The starting design is a 68-residue minibinder modelled against the Tol-pal system-associated acyl-CoA thioesterase of Pseudomonadota. All structures and outcomes here are computed, and none has been checked by experiment.

Target: MTFKYSLSVYFEDTDAGGIVYYGNYLKFMERARSEWFLQQSIGMKTLMNEHQLVFVVSRTELNYLRSAKLEDVLEVSVELTELKRVSAVFKQVVTRHGEVVCEGKTKVGCVNTQSLRPAAIPPDVFKQLNQLMA

Starting binder: GSADFEAFAAAADSLRRHGVRESDIRRVIIFGPAAAGQRVREVIVETRSAIYIFEADRPEPSRIIPKR

Computed backbone of the complex, before any changes:
Amino acid sequence: MTFKYSLSVYFEDTDAGGIVYYGNYLKFMERARSEWFLQQSIGMKTLMNEHQLVFVVSRTELNYLRSAKLEDVLEVSVELTELKRVSAVFKQVVTRHGEVVCEGKTKVGCVNTQSLRPAAIPPDVFKQLNQLMA
Amino acid sequence: GSADFEAFAAAADSLRRHGVRESDIRRVIIFGPAAAGQRVREVIVETRSAIYIFEADRPEPSRIIPKR
Repeated sequence: MTFKYSLSVYFEDTDAGGIVYYGNYLKFMERARSEWFLQQSIGMKTLMNEHQLVFVVSRTELNYLRSAKLEDVLEVSVELTELKRVSAVFKQVVTRHGEVVCEGKTKVGCVNTQSLRPAAIPPDVFKQLNQLMA
Repeated sequence: GSADFEAFAAAADSLRRHGVRESDIRRVIIFGPAAAGQRVREVIVETRSAIYIFEADRPEPSRIIPKR
């Protein structure tokens, strides 16, 4: 089963015509990834506090197929499609009643918060993520 | 992160000045920062009519490539 995060579109998400601002899909996708990690018991606070690590988005590609509108109910999927020692790639799809609105591909790098350089994903986290690969 | 939202906001203002509506946007590529809180390196926005290329420290596009 594919993980999905549900949300409703409010006025604050839209332009004057009721169309979702294109940048808000990044926010929706980021929230969905955060929830996906939390369901795996992979807390961002734990990574920062105990390991001095953070995931940083290094590249995002979004394809906008349809517009979402005020009061739409959206679902955002999260699928881990690539996993490396210091990075991961997610595929995410925003749908409205099964119809694709926006597709995303996001690469994150694991980074030490002090040196700001790439750092290995902790072995227990890496093993867990590897079991979740699509 | 906050850096990619800031880059989106700056690009959005410029796109709006060029007459680009939200419904005109087709594809966006963001070359993000190396670390949290740093500036994105490049934003590429493909619209119905043109491709807009934004460099990290510029509020206006460095290139506009019309589509035929």

The binder's first strand, R26 to G32, runs along a target strand, making backbone hydrogen bonds to the target's Y64, L62, T60 and S58. Binder R27 adds a salt bridge to target E61. The binder's first helix rests D4, F5 and F8 against the target helix bearing Y22, G23, L26 and K27, while binder E22 reaches from a loop toward target I19, Y21 and Y22. Each mutant carries replacements in the binder and is compared with the parent sequence, the best design up to that point.

What do F5Y and F31R do to the strength of the complex? They are predicted to strengthen it. Y5 keeps the old contact with target K27 and adds G23. R31 trades packing on target R59 for a nearby like charge, normally unfavorable, so the contacts explain the gain only partly. Both replacements enter the parent sequence.

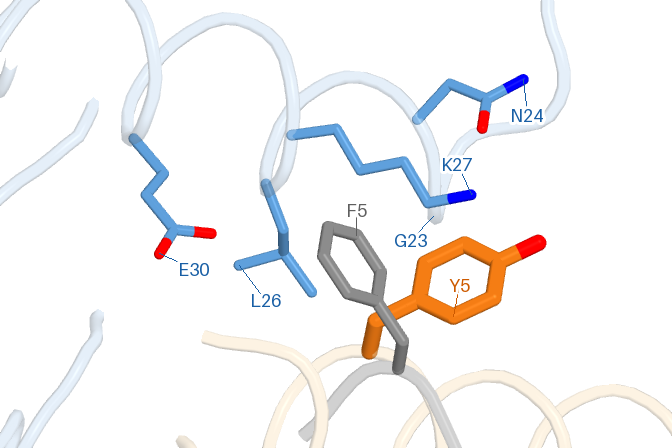
F5Y beside target G23, L26 and K27, with the old side chain gray, the new one orange and target residues blue. Throughout, dashed lines are the polar contacts of just the one model drawn; the text counts only contacts that most of the models share.

Does the mutant with I30M and G32E bind more tightly than the parent sequence? No, it is predicted to bind just about as tightly. M30 packs on target V57 instead of L26, and E32 lays a side chain against target S58. Both keep their backbone hydrogen bonds, which may explain the tolerance. The parent sequence stays.

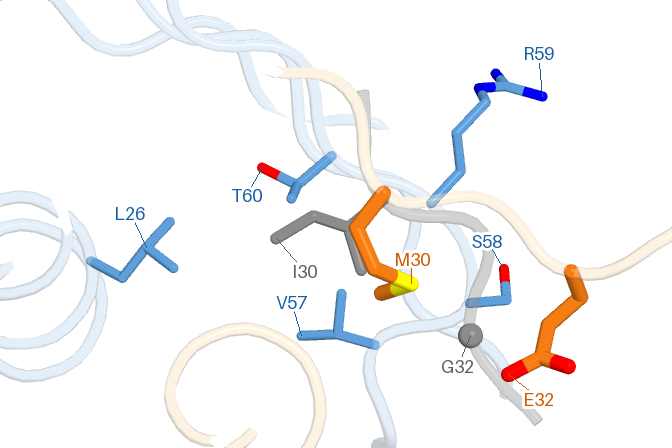
I30M and G32E with target L26 and V57 to T60.

Is binding preserved with F8T, E22A, I25E and R27S? No, predicted binding falls sharply. On the helix, T8 keeps target L26 but loses Y22 and G23. In the loop, A22 makes no steady contact and E25 leaves target Y64, while on the strand S27 cannot form the salt bridge to target E61. Any of these losses could contribute.

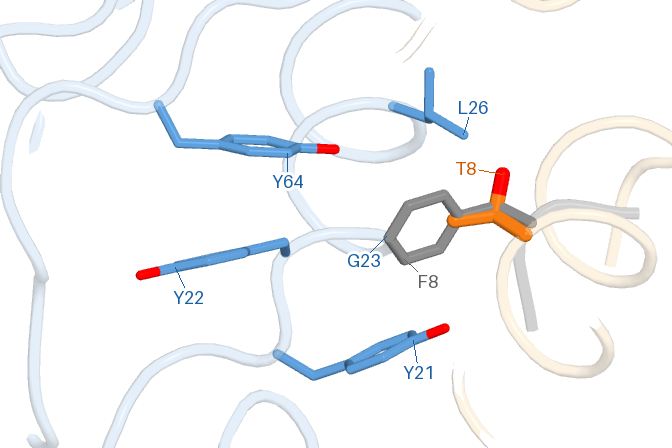
F8T with target Y21, Y22, G23, L26 and Y64.

Do E22D and R27V bring about stronger binding? No, binding weakens in the model. The shorter D22 gives up its hold on target Y21 and Y22 and sits near the like charge of target D15. V27 only grazes target E61, with no charge to pair with it. Both changes plausibly hurt.

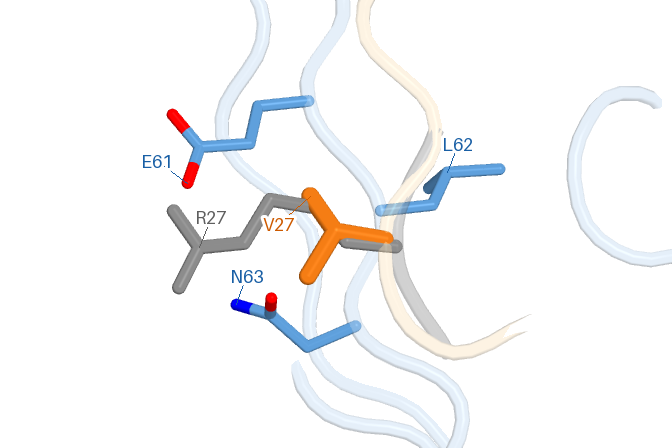
R27V with target E61, L62 and N63.

How do Y5H, I25Q, R27Y and A36L affect the complex? They are predicted to weaken it greatly. H5 exchanges target K27 for a hydrogen bond to N24, and L36 packs on target L116. Q25 and Y27 now make the backbone bonds to target Y64 and L62 that belonged to binder residues 26 and 28. This suggests the strand has slipped by one position, and the salt bridge is gone too.

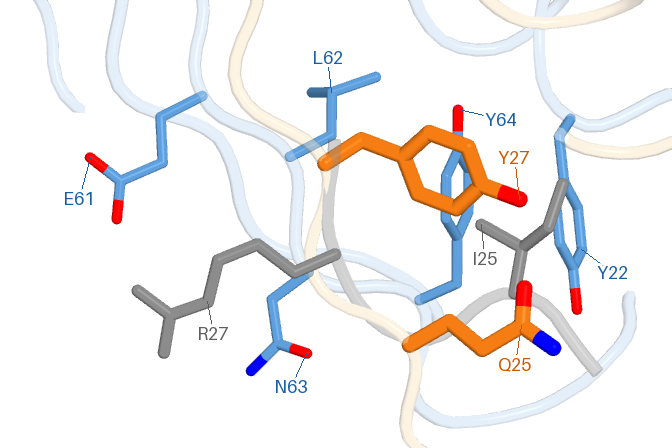
R27Y and I25Q with target Y22 and E61 to Y64.

Does the mutant with D4M and R26F hold the target more tightly? No, its predicted affinity is about the same. M4 packs on target V57 and T60 instead of L26. F26 keeps the bond to target Y64, which runs through the backbone and needs no arginine. The parent sequence is retained.

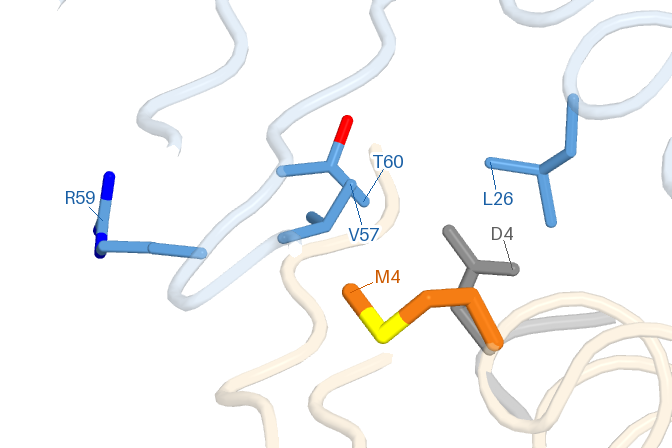
D4M with target L26, V57, R59 and T60.

Does binding survive R26H and I30V intact? No, the model has it reduced. Both strand residues keep their backbone bonds, but V30, one carbon smaller than isoleucine, no longer reaches target L26. Lost packing is a possible cause, though the histidine may share responsibility.

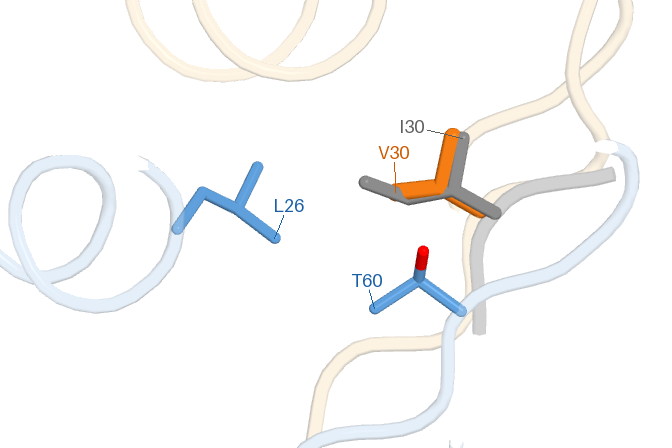
I30V with target L26 and T60.

Does stronger binding result from Y5N and E22Q? No, weaker binding is predicted. Q22 keeps the glutamate's contacts and adds hydrogen bonds to target D15 and the backbone of V20. N5 retains target K27 but loses G23. Losing the ring may outweigh the new bonds, which must also compete with water.

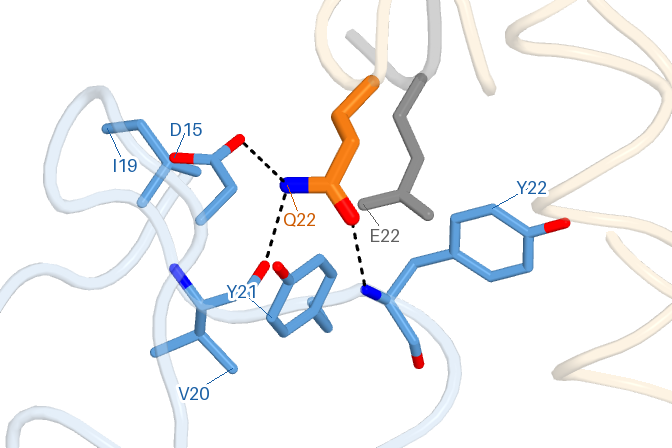
E22Q with target D15 and I19 to Y22.

What happens to the complex with A3V, A10R, E22L and Q38P? It is predicted to become much weaker. V3 gains target V57, while binder D4 leaves target L26. L22 packs on target I19 and Y22 but loses Y21 and the hydrogen bond to Y22's backbone. R10 and P38 make no steady contact, so any effect of theirs is probably indirect.

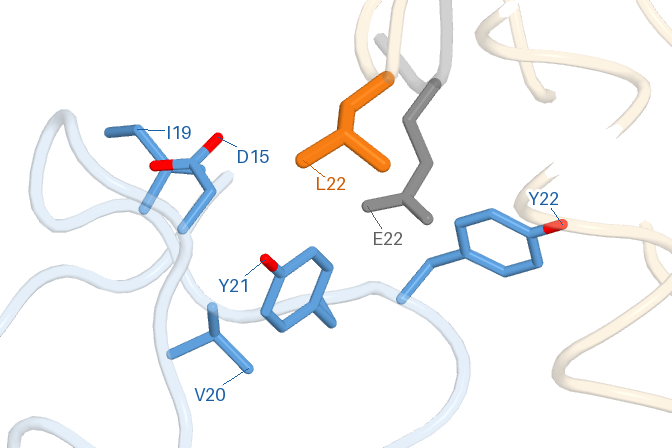
E22L with target D15 and I19 to Y22.

Is the mutant with A3V and S49D a tighter binder? No, it is expected to bind less tightly. V3 again meets target V57, and the loop residue D49 has no steady contact. Binder D4 loses target L26, and Y5 trades target G23 for a hydrogen bond to E30, hinting at a shifted helix.

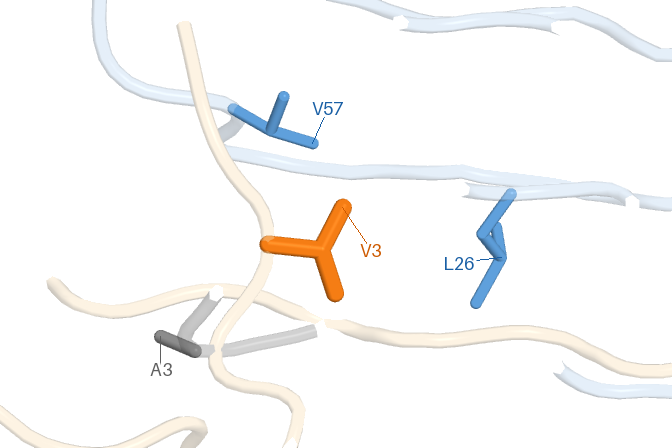
A3V with target L26 and V57, the old binder laid onto the new pose.

Is binding maintained with D4P and G32P? Yes, it is essentially preserved in the prediction. P4, near the helix's start where proline fits readily, packs on target L26 and V57. P32, lacking an amide hydrogen, loses the backbone bond to target S58 but packs on V57 and S58, perhaps an even exchange. Neither is carried forward from this mutant.

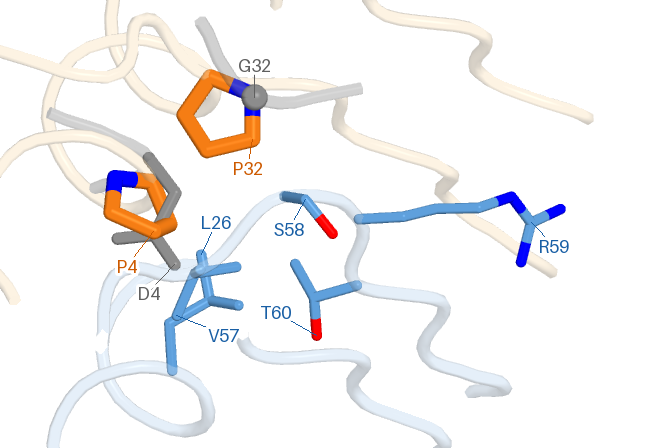
D4P and G32P with target L26 and V57 to T60.

Do D4P, E22M, G32T and P33S make binding stronger? Yes, stronger binding is predicted. Flexible, uncharged M22 spreads across target I19, Y21 and Y22, a nonpolar patch beside acidic D15. T32 keeps the backbone bond to target S58 and adds a hydrogen bond to V57's backbone. P4 packs on target V57, which S33 only brushes. Binder Y5 and F8 also gain target Y21, and R31's charge no longer crowds target R59. The credit cannot be divided, and all four join the parent sequence.

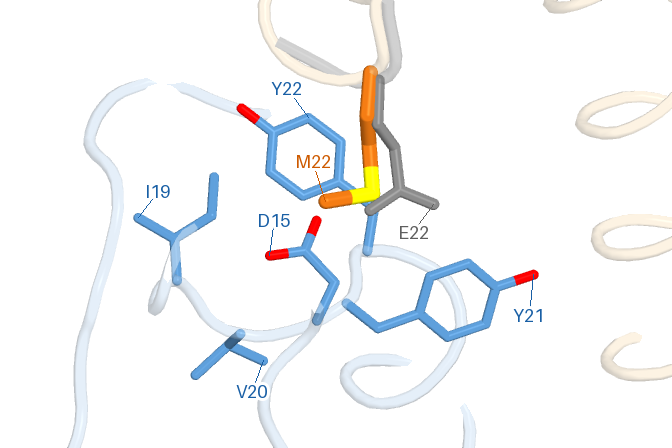
E22M with target D15 and I19 to Y22.

What do M22L, V28T, I30A and R31K do to the new parent sequence's complex? They weaken it greatly, according to the model. L22 loses target I19 and Y21, A30 stops packing on target T60, and K31 hardly reaches target R59. T28 adds a hydrogen bond to target Y64 and the strand stays paired, so backbone pairing seems insufficient without side-chain packing.

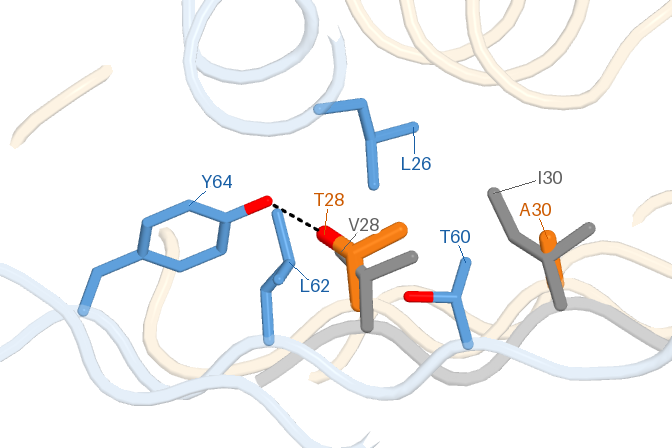
V28T and I30A with target L26, T60, L62 and Y64.

Does the mutant with Y5F and A36T bind more tightly? No, about equally, as modelled. F5 covers target Y21, G23 and K27 just as tyrosine does, suggesting that the ring matters more than the hydroxyl. T36 loosens the loop's contact with target L116 at no evident cost. The parent sequence stands.

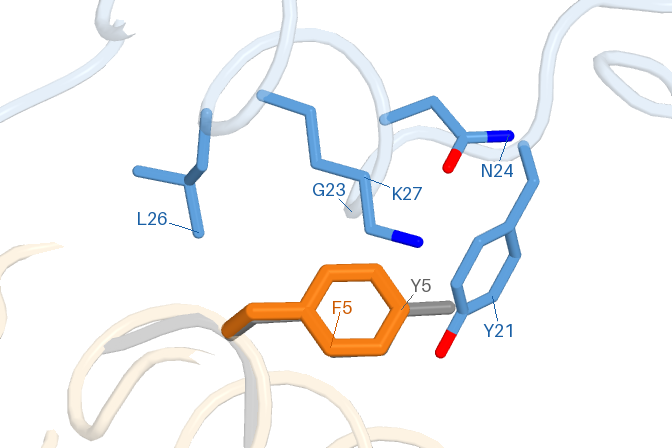
Y5F with target Y21, G23, N24, L26 and K27.

Is binding preserved with F8L and A36L? No, predicted binding is reduced. L8 still packs on target Y22, G23 and L26 but misses Y21, whereas L36 adds target T113 to its contact with L116. The missing aromatic ring looks the likelier cause.

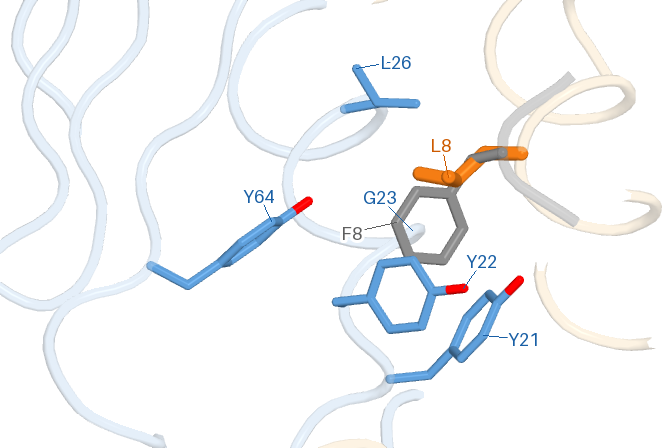
F8L with target Y21, Y22, G23, L26 and Y64.

Do G1M and A36L bring about stronger binding? No, computed binding matches the parent sequence, which is kept. M1 gives the binder's free end a contact with target K27, and L36 again packs on target T113 and L116. With L36 apparently harmless here, F8L more probably explains the previous loss.

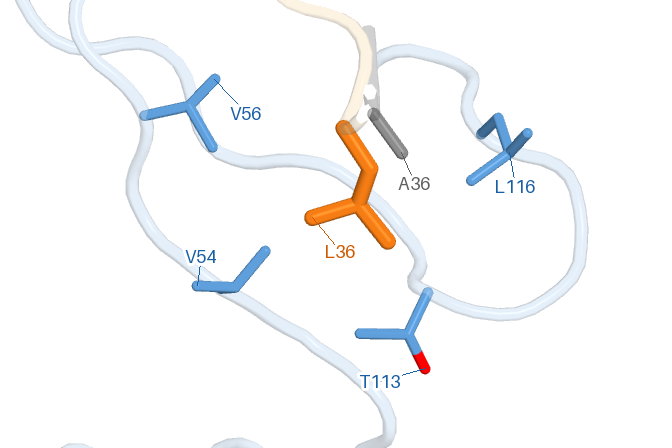
A36L with target V54, V56, T113 and L116.

What do A34V and Q38P do to the strength of the complex? Nothing notable is predicted, and neither is adopted. V34 turns light contacts with target V56, S58 and V111 into packing. P38 stays against target V56 but loses glutamine's hydrogen bond to V57's backbone. These loop changes may cancel, or both may be minor.

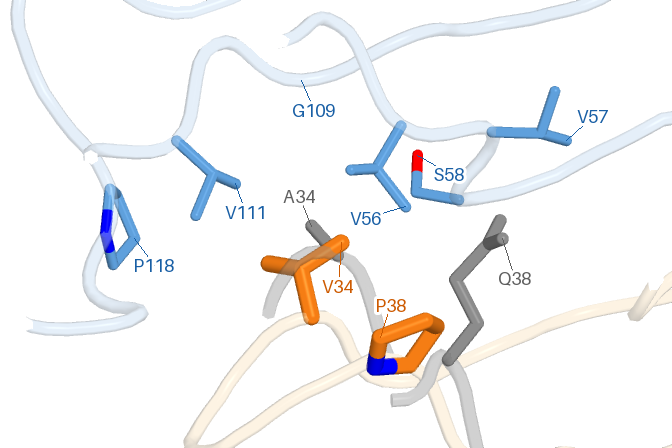
A34V and Q38P with target V56, V57, S58 and V111.

Does the mutant with G1M and A34V bind more tightly? No, its expected affinity is about unchanged, so the parent sequence remains. M1 merely skims target K27, and V34 packs on target V56 and S58. With Q38 intact there is still no gain, suggesting that this extra packing adds little.

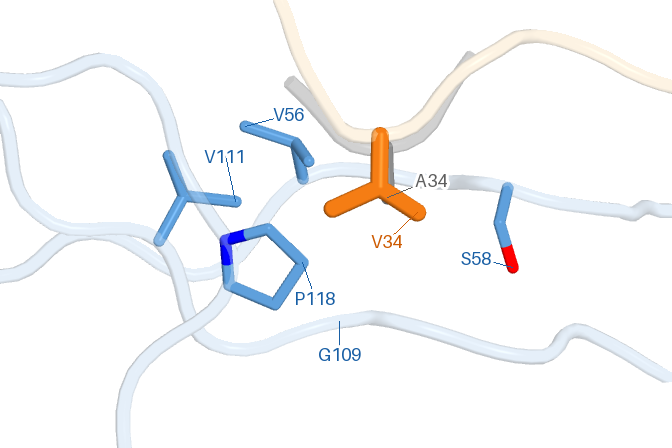
A34V with target V56, S58 and V111.

Is binding preserved with S2N, R26L, R27L and I30S? No, predicted binding is far poorer, and the binder cannot be placed reliably, so its new contacts are unknown. In the parent sequence, S2 scarcely meets the target and R26 binds through its backbone. Removing R27's salt bridge to target E61 and I30's packing on target T60 is the more plausible cause.

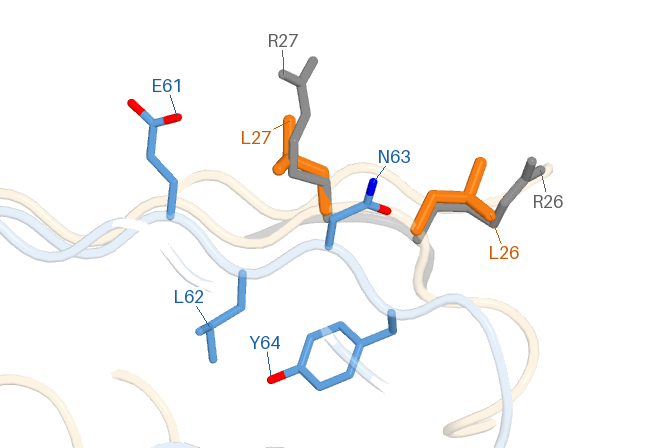
R27L and R26L with target E61 to Y64.

The best design overall carries D4P, F5Y, E22M, F31R, G32T and P33S. Its interface is modelled with confidence, and its predicted binding is far better than the starting design's.

Final binder: GSAPYEAFAAAADSLRRHGVRMSDIRRVIIRTSAAAGQRVREVIVETRSAIYIFEADRPEPSRIIPKR

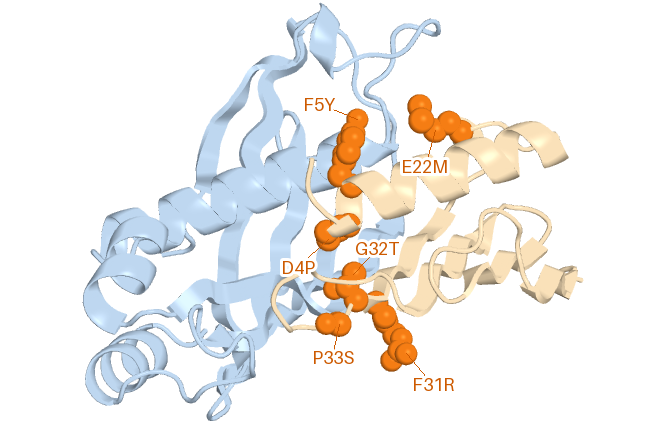
The whole final complex, with the target pale blue, the binder pale orange and side chains that differ from the start as orange spheres.

For this target, the predictions favor a binder strand paired in register with target S58 to Y64 and backed by side-chain packing. On the binder, they favor arginine at 27 opposite target E61, nonpolar I25 and V28 against target Y64, and a sizeable nonpolar residue such as isoleucine or methionine at 30. Aromatic rings at binder positions 5 and 8 suit the surface around target Y21 and G23. The best design also has methionine at 22, covering target I19, Y21 and Y22, and threonine at 32, bonded to target V57 and S58, although neither is tested alone.

Binder positions 4 and 32 accept varied side chains, and extra bulk at 1, 34 or 36 brings no predicted gain. The predictions discourage giving up the salt bridge, shrinking binder residue 30, removing either helix ring, or placing alanine, aspartate or leucine at 22, with the caution that each of these comes alongside other replacements.